# Fitting a helical minibinder to a WYL domain

How can a small protein cover exposed aromatic rings while also satisfying the charged and polar groups beside them? Burying a ring is generally favorable, but stripping water from a charge is costly unless a partner takes its place. This site, on a WYL domain-containing protein from Enterococcus, posed both problems.

Target sequence: MIATQQKEYRNIPFKVRLSDKGKEHFLKNKFPNMRLTVTDNDSFILGEFNNNELPFLTNYFLGFGEHVEILEPKILRQEYMMLIEKLLSRYKE

Starting binder, 85 residues: MSEEEREKLVRKYIKKVIKLLKKHGFEKEIPKAVKEIRSFLTRLLRAPPEQRMGLLHDFLQREPIFKNDELGEEFYRLVREAESQ

Predicted complex (target, then binder):
């Protein structure tokens, strides 16, 4: 049971929204297994990750600054928000 | 995984990489690229699984041949296949 549940945390789909500057950043810093989708109003990256790769993915998107928004999944959004809170705390007094 | 098993796996995947480089027109780059890729694969397979995507990302950014998107995507698949061994 437990081993099966751990395998359910593989190939987790993710989706993020990009501004125009985020799209430009992605094109200069591409990573395979991430697909750019451009619509009339927004750009998106779709991809997949394993649960133990959350730190990599949050740090990768941190490099986009304000030009990225994590949409899915909740675990990625929450991990990204925790990283931002840690960074902000370095500057609070 | 033992050092011998890792070396055999690296040799197996270097052969696949050479075919991939020829397929995408990078035959002149093979001697230098293979040296870099062999070192990278050895380091990747020694690393804990959670560090491997970061190592791969850094390597793809440093090696000029991976500005070719199709080569980069196929190389990514080979690396993930090697990890699954």
């Amino acid at each position: 049971m437990i081993a099966t549940q751990q395998k359910e945390y593989r190939n987790i789909p993710f989706k993020v929204r990009l501004s125009d500057k985020g799209k430009e950043h992605f094109l200069k810093n591409k990573f395979p297994n991430m697909r750019l989708t451009v619509t009339d109003n927004d750009s998106f990256i779709l991809g997949e990750f394993n649960n133990n790769e959350l730190p990599f993915l949050t740090n990768y998107f941190l490099g986009f600054g304000e030009h990225v928004e994590i949409l899915e999944p909740k675990i990625l959004r929450q991990e990204y928000m925790m990283l931002i809170e840690k960074l902000l705390s370095r500057y609070k007094e | 995984m033992s050092e011998e098993e890792r070396e055999k796996l690296v040799r197996k995947y270097i052969k696949k990489v050479i075919k991939l480089l020829k397929k995408h027109g990078f035959e002149k780059e093979i001697p230098k690229a293979v040296k870099e890729i062999r070192s990278f694969l050895t380091r990747l397979l020694r690393a804990p699984p959670e560090q491997r995507m970061g190592l791969l990302h850094d390597f793809l950014q440093r090696e000029p041949i991976f500005k070719n998107d199709e080569l980069g995507e196929e190389f990514y698949r080979l690396v993930r296949e090697a990890e699954s061994q």

The site comprised a target loop, including K30, F31, P32 and N33, and a helical stretch bearing E53, P55 and F56. The binder faced it with helices 3 and 4. All structures and binding effects here came from computer prediction, with no laboratory measurement. Each mutant carried one change to the template, meaning the best design so far.

## 1. M53F

Predicted affinity after M53F stood far below the template's. On binder helix 3, M53 had nestled against target F31, E53 and F56, but the mutant could not be placed reliably. A flexible methionine probably fitted between these residues in a way that a rigid ring could not.

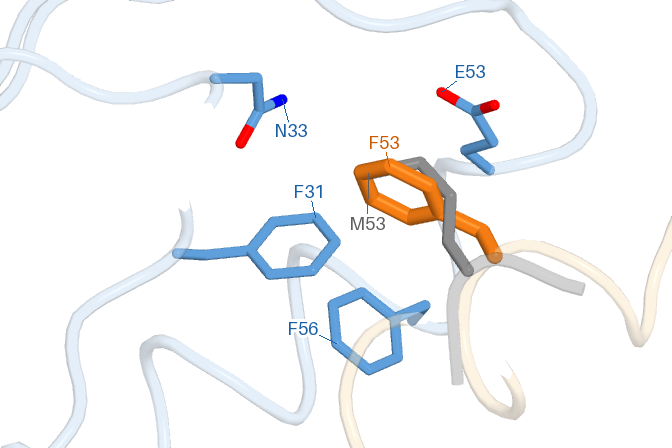
M53F near target F31, N33, E53 and F56, with the old side chain gray, the new one orange and target residues blue. Throughout, dashed lines are the polar contacts of just the one model drawn; the discussion ignores those that don't recur across predictions.

## 2. D69I

The D69I mutant underperformed the template in predicted binding. D69, on helix 4, had formed a salt bridge with target K30. Isoleucine offers a lysine no countercharge, which may explain why no convincing complex emerged.

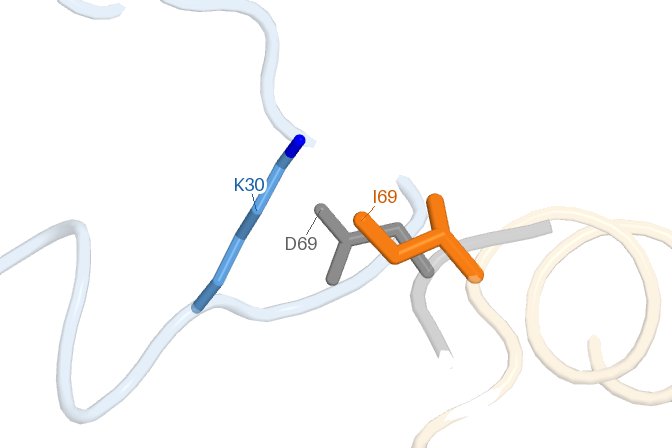
D69I beside target K30.

## 3. L60V

Carrying L60V, the modelled complex appeared less stable than the template's. L60, on helix 3, had rested on target F31 and P32, whereas the mutant's position was uncertain. Valine is shorter and branches next to the backbone, so it may have covered the loop less well and weakened the helix.

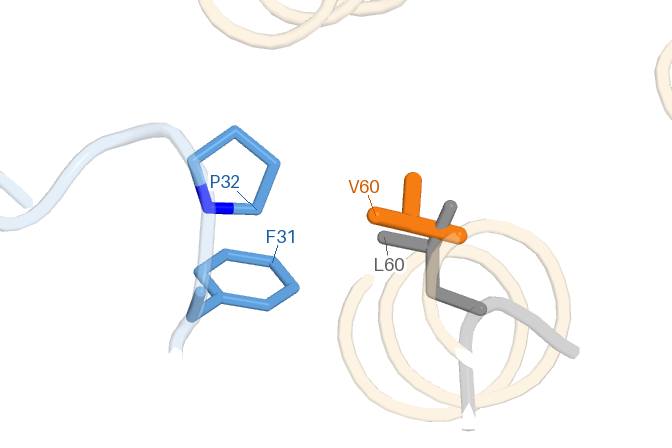
L60V beside target F31 and P32.

## 4. L56Y

L56Y loosened the binder's predicted hold. L56, also on helix 3, had leaned against target F31. No dependable arrangement was found with tyrosine, perhaps because its broad ring and polar hydroxyl suited that spot less than a compact hydrocarbon.

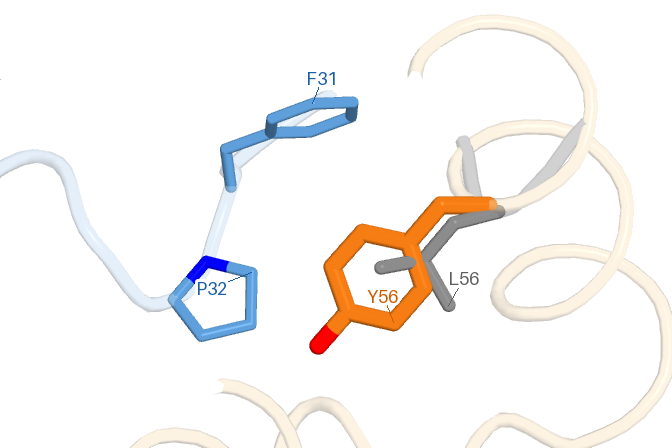
L56Y near target F31 and P32.

## 5. E73R

There was reason to expect weaker binding from E73R. On helix 4, E73 had only grazed target P32, and the mutant gave no trustworthy complex. So faint a contact does not explain the loss, although the change both lengthened the side chain and reversed its charge.

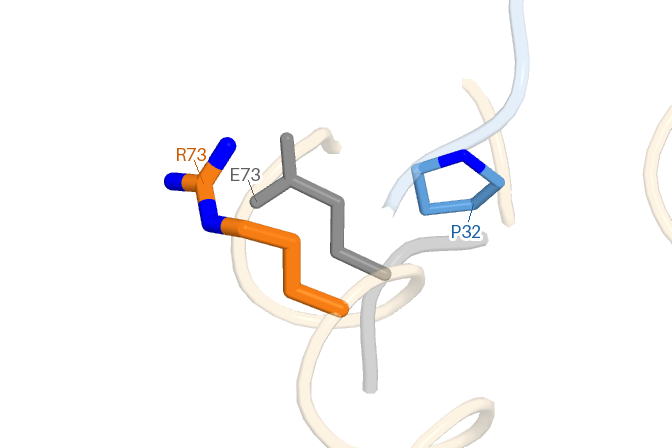
E73R beside target P32.

## 6. L56K

With L56K, computed affinity fell below the template's. A charged side chain replaced the leucine touching target F31, and the binding geometry was left unresolved. Together with L56Y, this suggested that the position preferred a wholly nonpolar residue of moderate size.

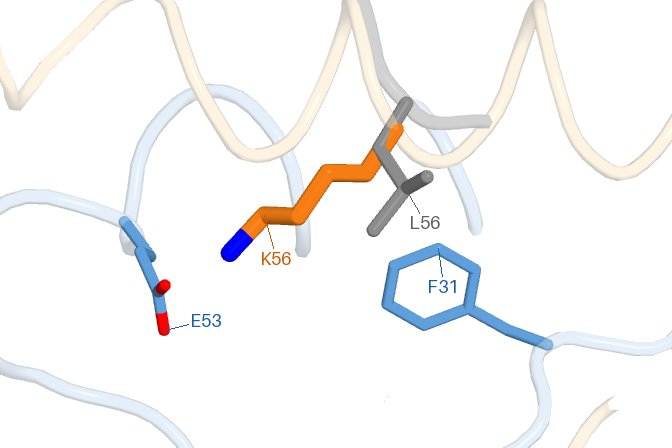
L56K near target F31 and E53.

## 7. A82M

The A82M mutant outperformed the template in predicted binding and replaced it. Neither alanine nor methionine at this helix 4 position kept a lasting contact with the target. Elsewhere, binder E73 now settled against target P32 and hydrogen-bonded to the backbone of target N33. Methionine may have subtly adjusted the helix, but any such effect was indirect.

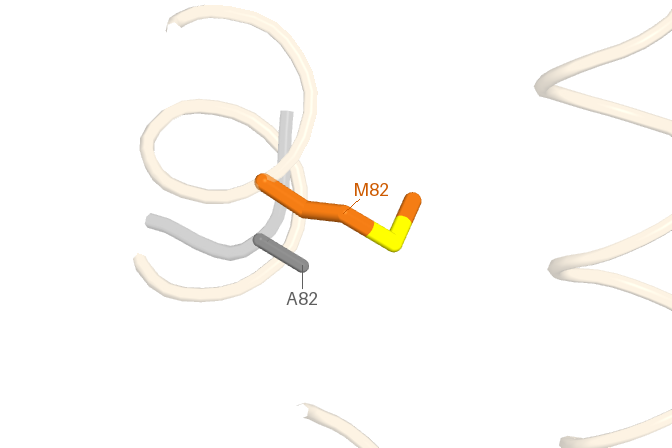
A82M, with no target residue near enough to be drawn.

## 8. L60I

With L60I, the modelled complex appeared far less stable than the template's. Leucine had lain against target F31 and P32; its isomer produced no reliable placement. Isoleucine keeps leucine's volume but shares valine's branching, so the two mutants pointed to shape as a requirement beyond hydrophobicity.

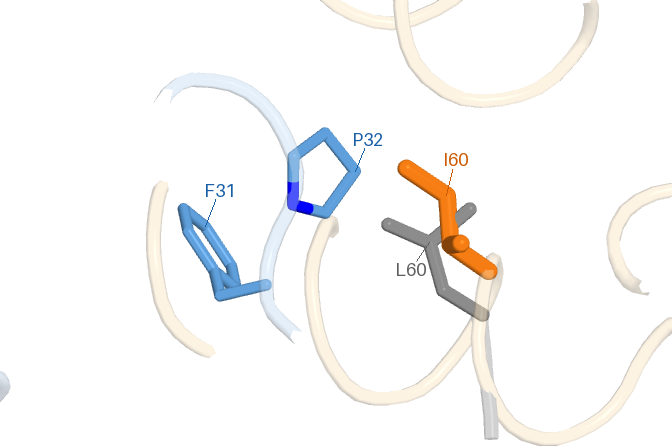
L60I beside target F31 and P32.

## 9. E73Q

E73Q left the predicted grip looser than the template's. Glutamine still touched target P32 but lacked the hydrogen bond to the backbone of target N33, and binder L60 lost contact with target F31. A carboxylate is a stronger hydrogen-bond acceptor than an amide, and arginine had also fared worse here, so an acid seemed preferable.

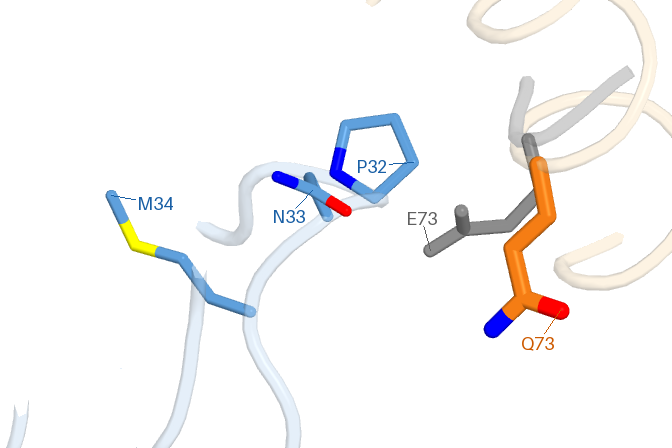
E73Q near target P32, N33 and M34.

## 10. Q61Y

Q61Y was expected to weaken binding greatly. In the template, Q61 on helix 3 hydrogen-bonded to the backbone of target K30. The mutant had no well-defined position, possibly because a bulky ring could not reproduce the geometry of that slender amide.

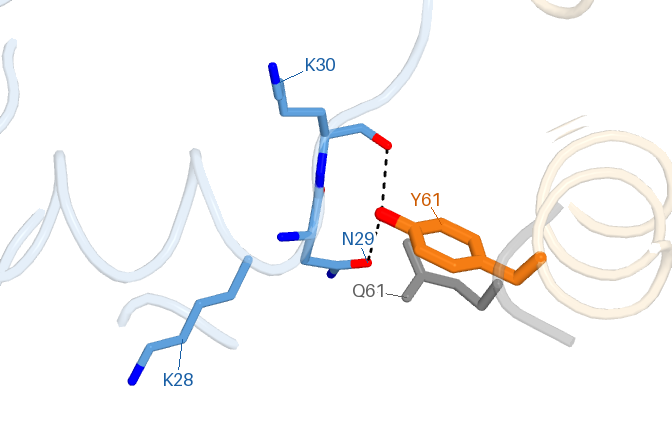
Q61Y near target K28, N29 and K30.

## 11. Q61E

Predicted affinity after Q61E was lower than the template's. The hydrogen bond to the backbone of target K30 disappeared, glutamate found no stable partner, and the binder docked differently. Glutamate resembles glutamine in shape but cannot donate a hydrogen bond. A well-placed donor may therefore have been what both mutants at this position lacked.

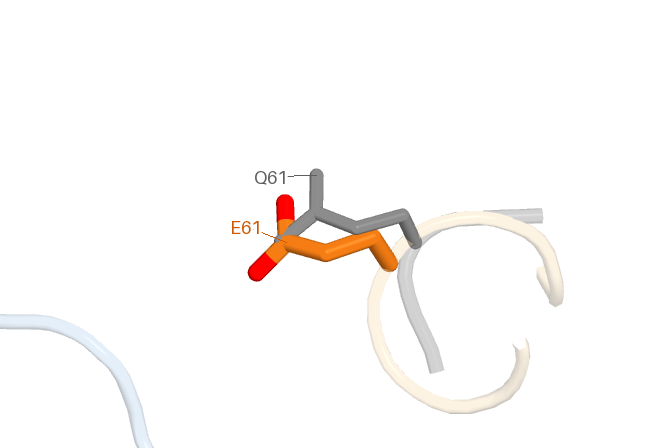
Q61E, with the old binder overlaid on the new pose and no target residue near enough to be drawn.

## 12. E50L

The E50L mutant fell far short of the template in predicted binding. E50, on helix 3, had by now only brushed target N52, yet with leucine the complex could not be modelled with confidence. The contacts do not account for so large an effect.

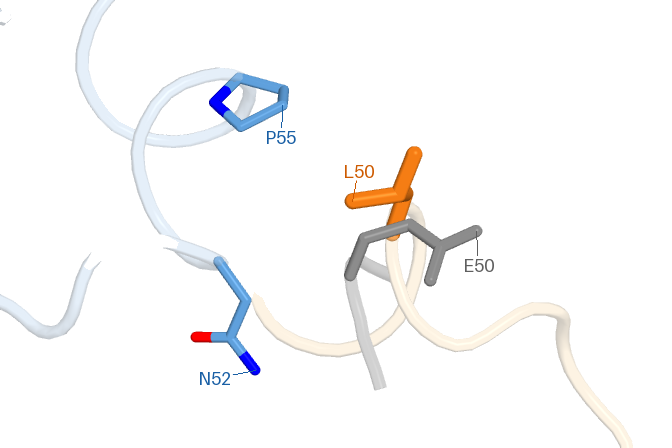
E50L near target N52 and P55.

## 13. D69N

Carrying D69N, the complex appeared much less stable in the model. Asparagine kept aspartate's size but removed the charge that had paired with target K30, and no credible docking resulted. Since both neutral replacements did worse, the salt bridge itself probably mattered.

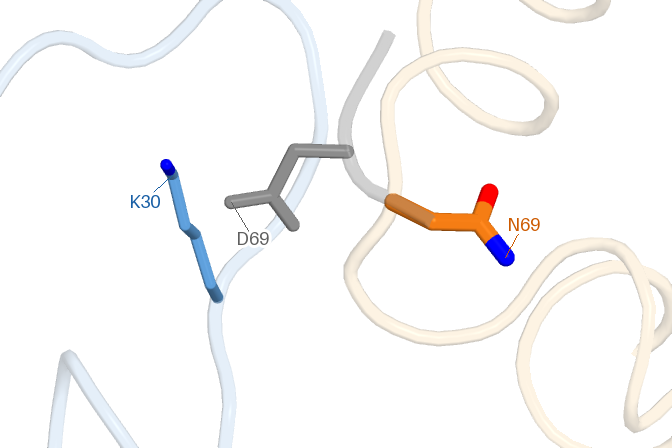
D69N beside target K30.

## 14. G54F

G54F tightened the predicted hold greatly, and this mutant became the template. Glycine, on helix 3, had scarcely reached target F56. Phenylalanine spread across target P55, F56 and N59, probably burying surface that had been left uncovered. Replacing glycine also tends to stabilize a helix.

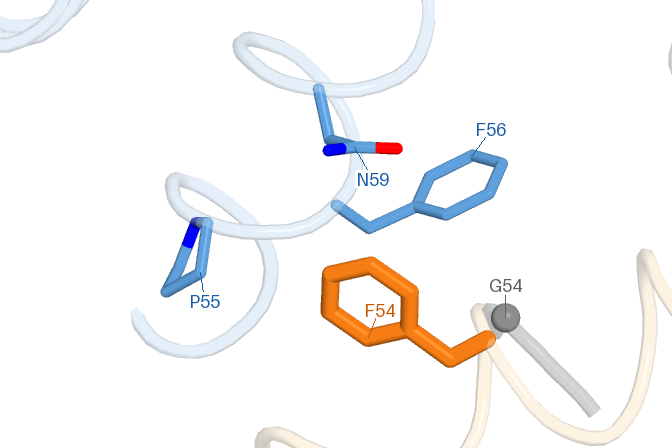
G54F beside target P55, F56 and N59.

## 15. R80K

R80K was expected to strengthen binding, and it was carried forward. Both arginine and lysine at this helix 4 position formed a salt bridge with target E53. Lysine's smaller charged tip may have fitted better, but the unchanged pairing does not explain the gain.

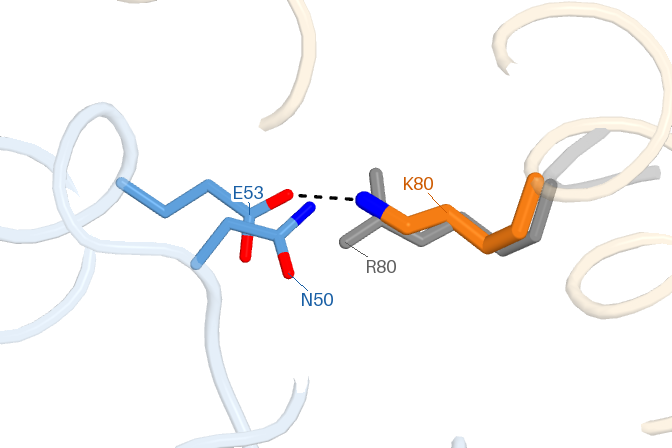
R80K near target N50 and E53.

## 16. F54W

After F54W, predicted affinity dropped far below the template's. Tryptophan still met target F56 and N59 but no longer touched target P55, and binder P49 lost contact with target N52. Binder E83 also no longer lay near the like charge of target E53, a relief that evidently did not compensate. The larger ring probably overfilled a space that phenylalanine matched.

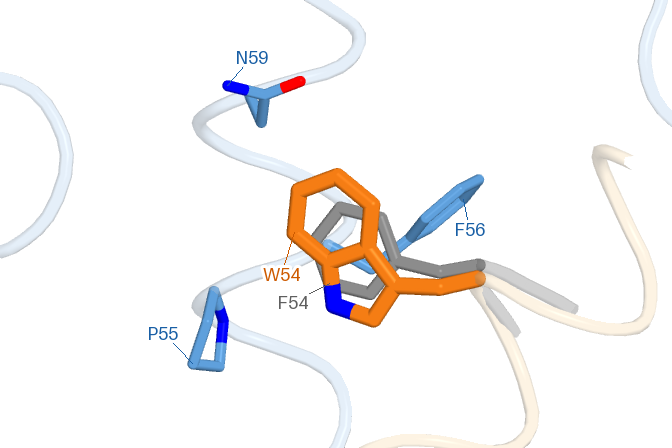
F54W near target P55, F56 and N59.

## The resulting design

The best design combined A82M, G54F and R80K. It was predicted to bind far better than the starting binder, with a confidently modelled interface.

Final sequence: MSEEEREKLVRKYIKKVIKLLKKHGFEKEIPKAVKEIRSFLTRLLRAPPEQRMFLLHDFLQREPIFKNDELGEEFYRLVKEMESQ

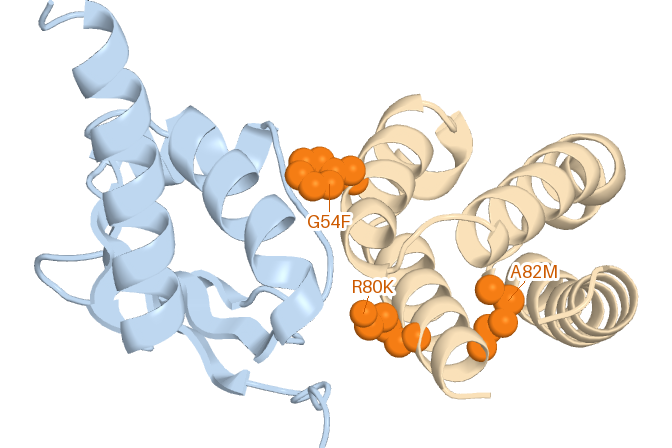
The whole final complex, with the target pale blue, the binder pale orange and side chains that differ from the start as orange spheres.

## What this target wants

The predictions favored a closely fitted, largely nonpolar center. On the binder, this meant flexible M53 against target F31 and F56, leucines at 56 and 60 against the target's F31–P32 loop, and phenylalanine at 54 over target P55, F56 and N59. Binder H57 and Y76 also covered target F31, though neither was varied.

Around that center, they favored an acid at binder position 69 for target K30, glutamate at 73 for the backbone of target N33, and lysine at 80 for target E53. Binder E50, Q61 and M82 were also preferred to the alternatives tried, although none held a steady target contact in the final model.

The changes to avoid, by these predictions, were rings at binder positions 53, 56 and 61, a larger ring at 54, lysine at 56, branching next to the backbone at 60, an acid at 61, and loss of the acids at 50, 69 and 73.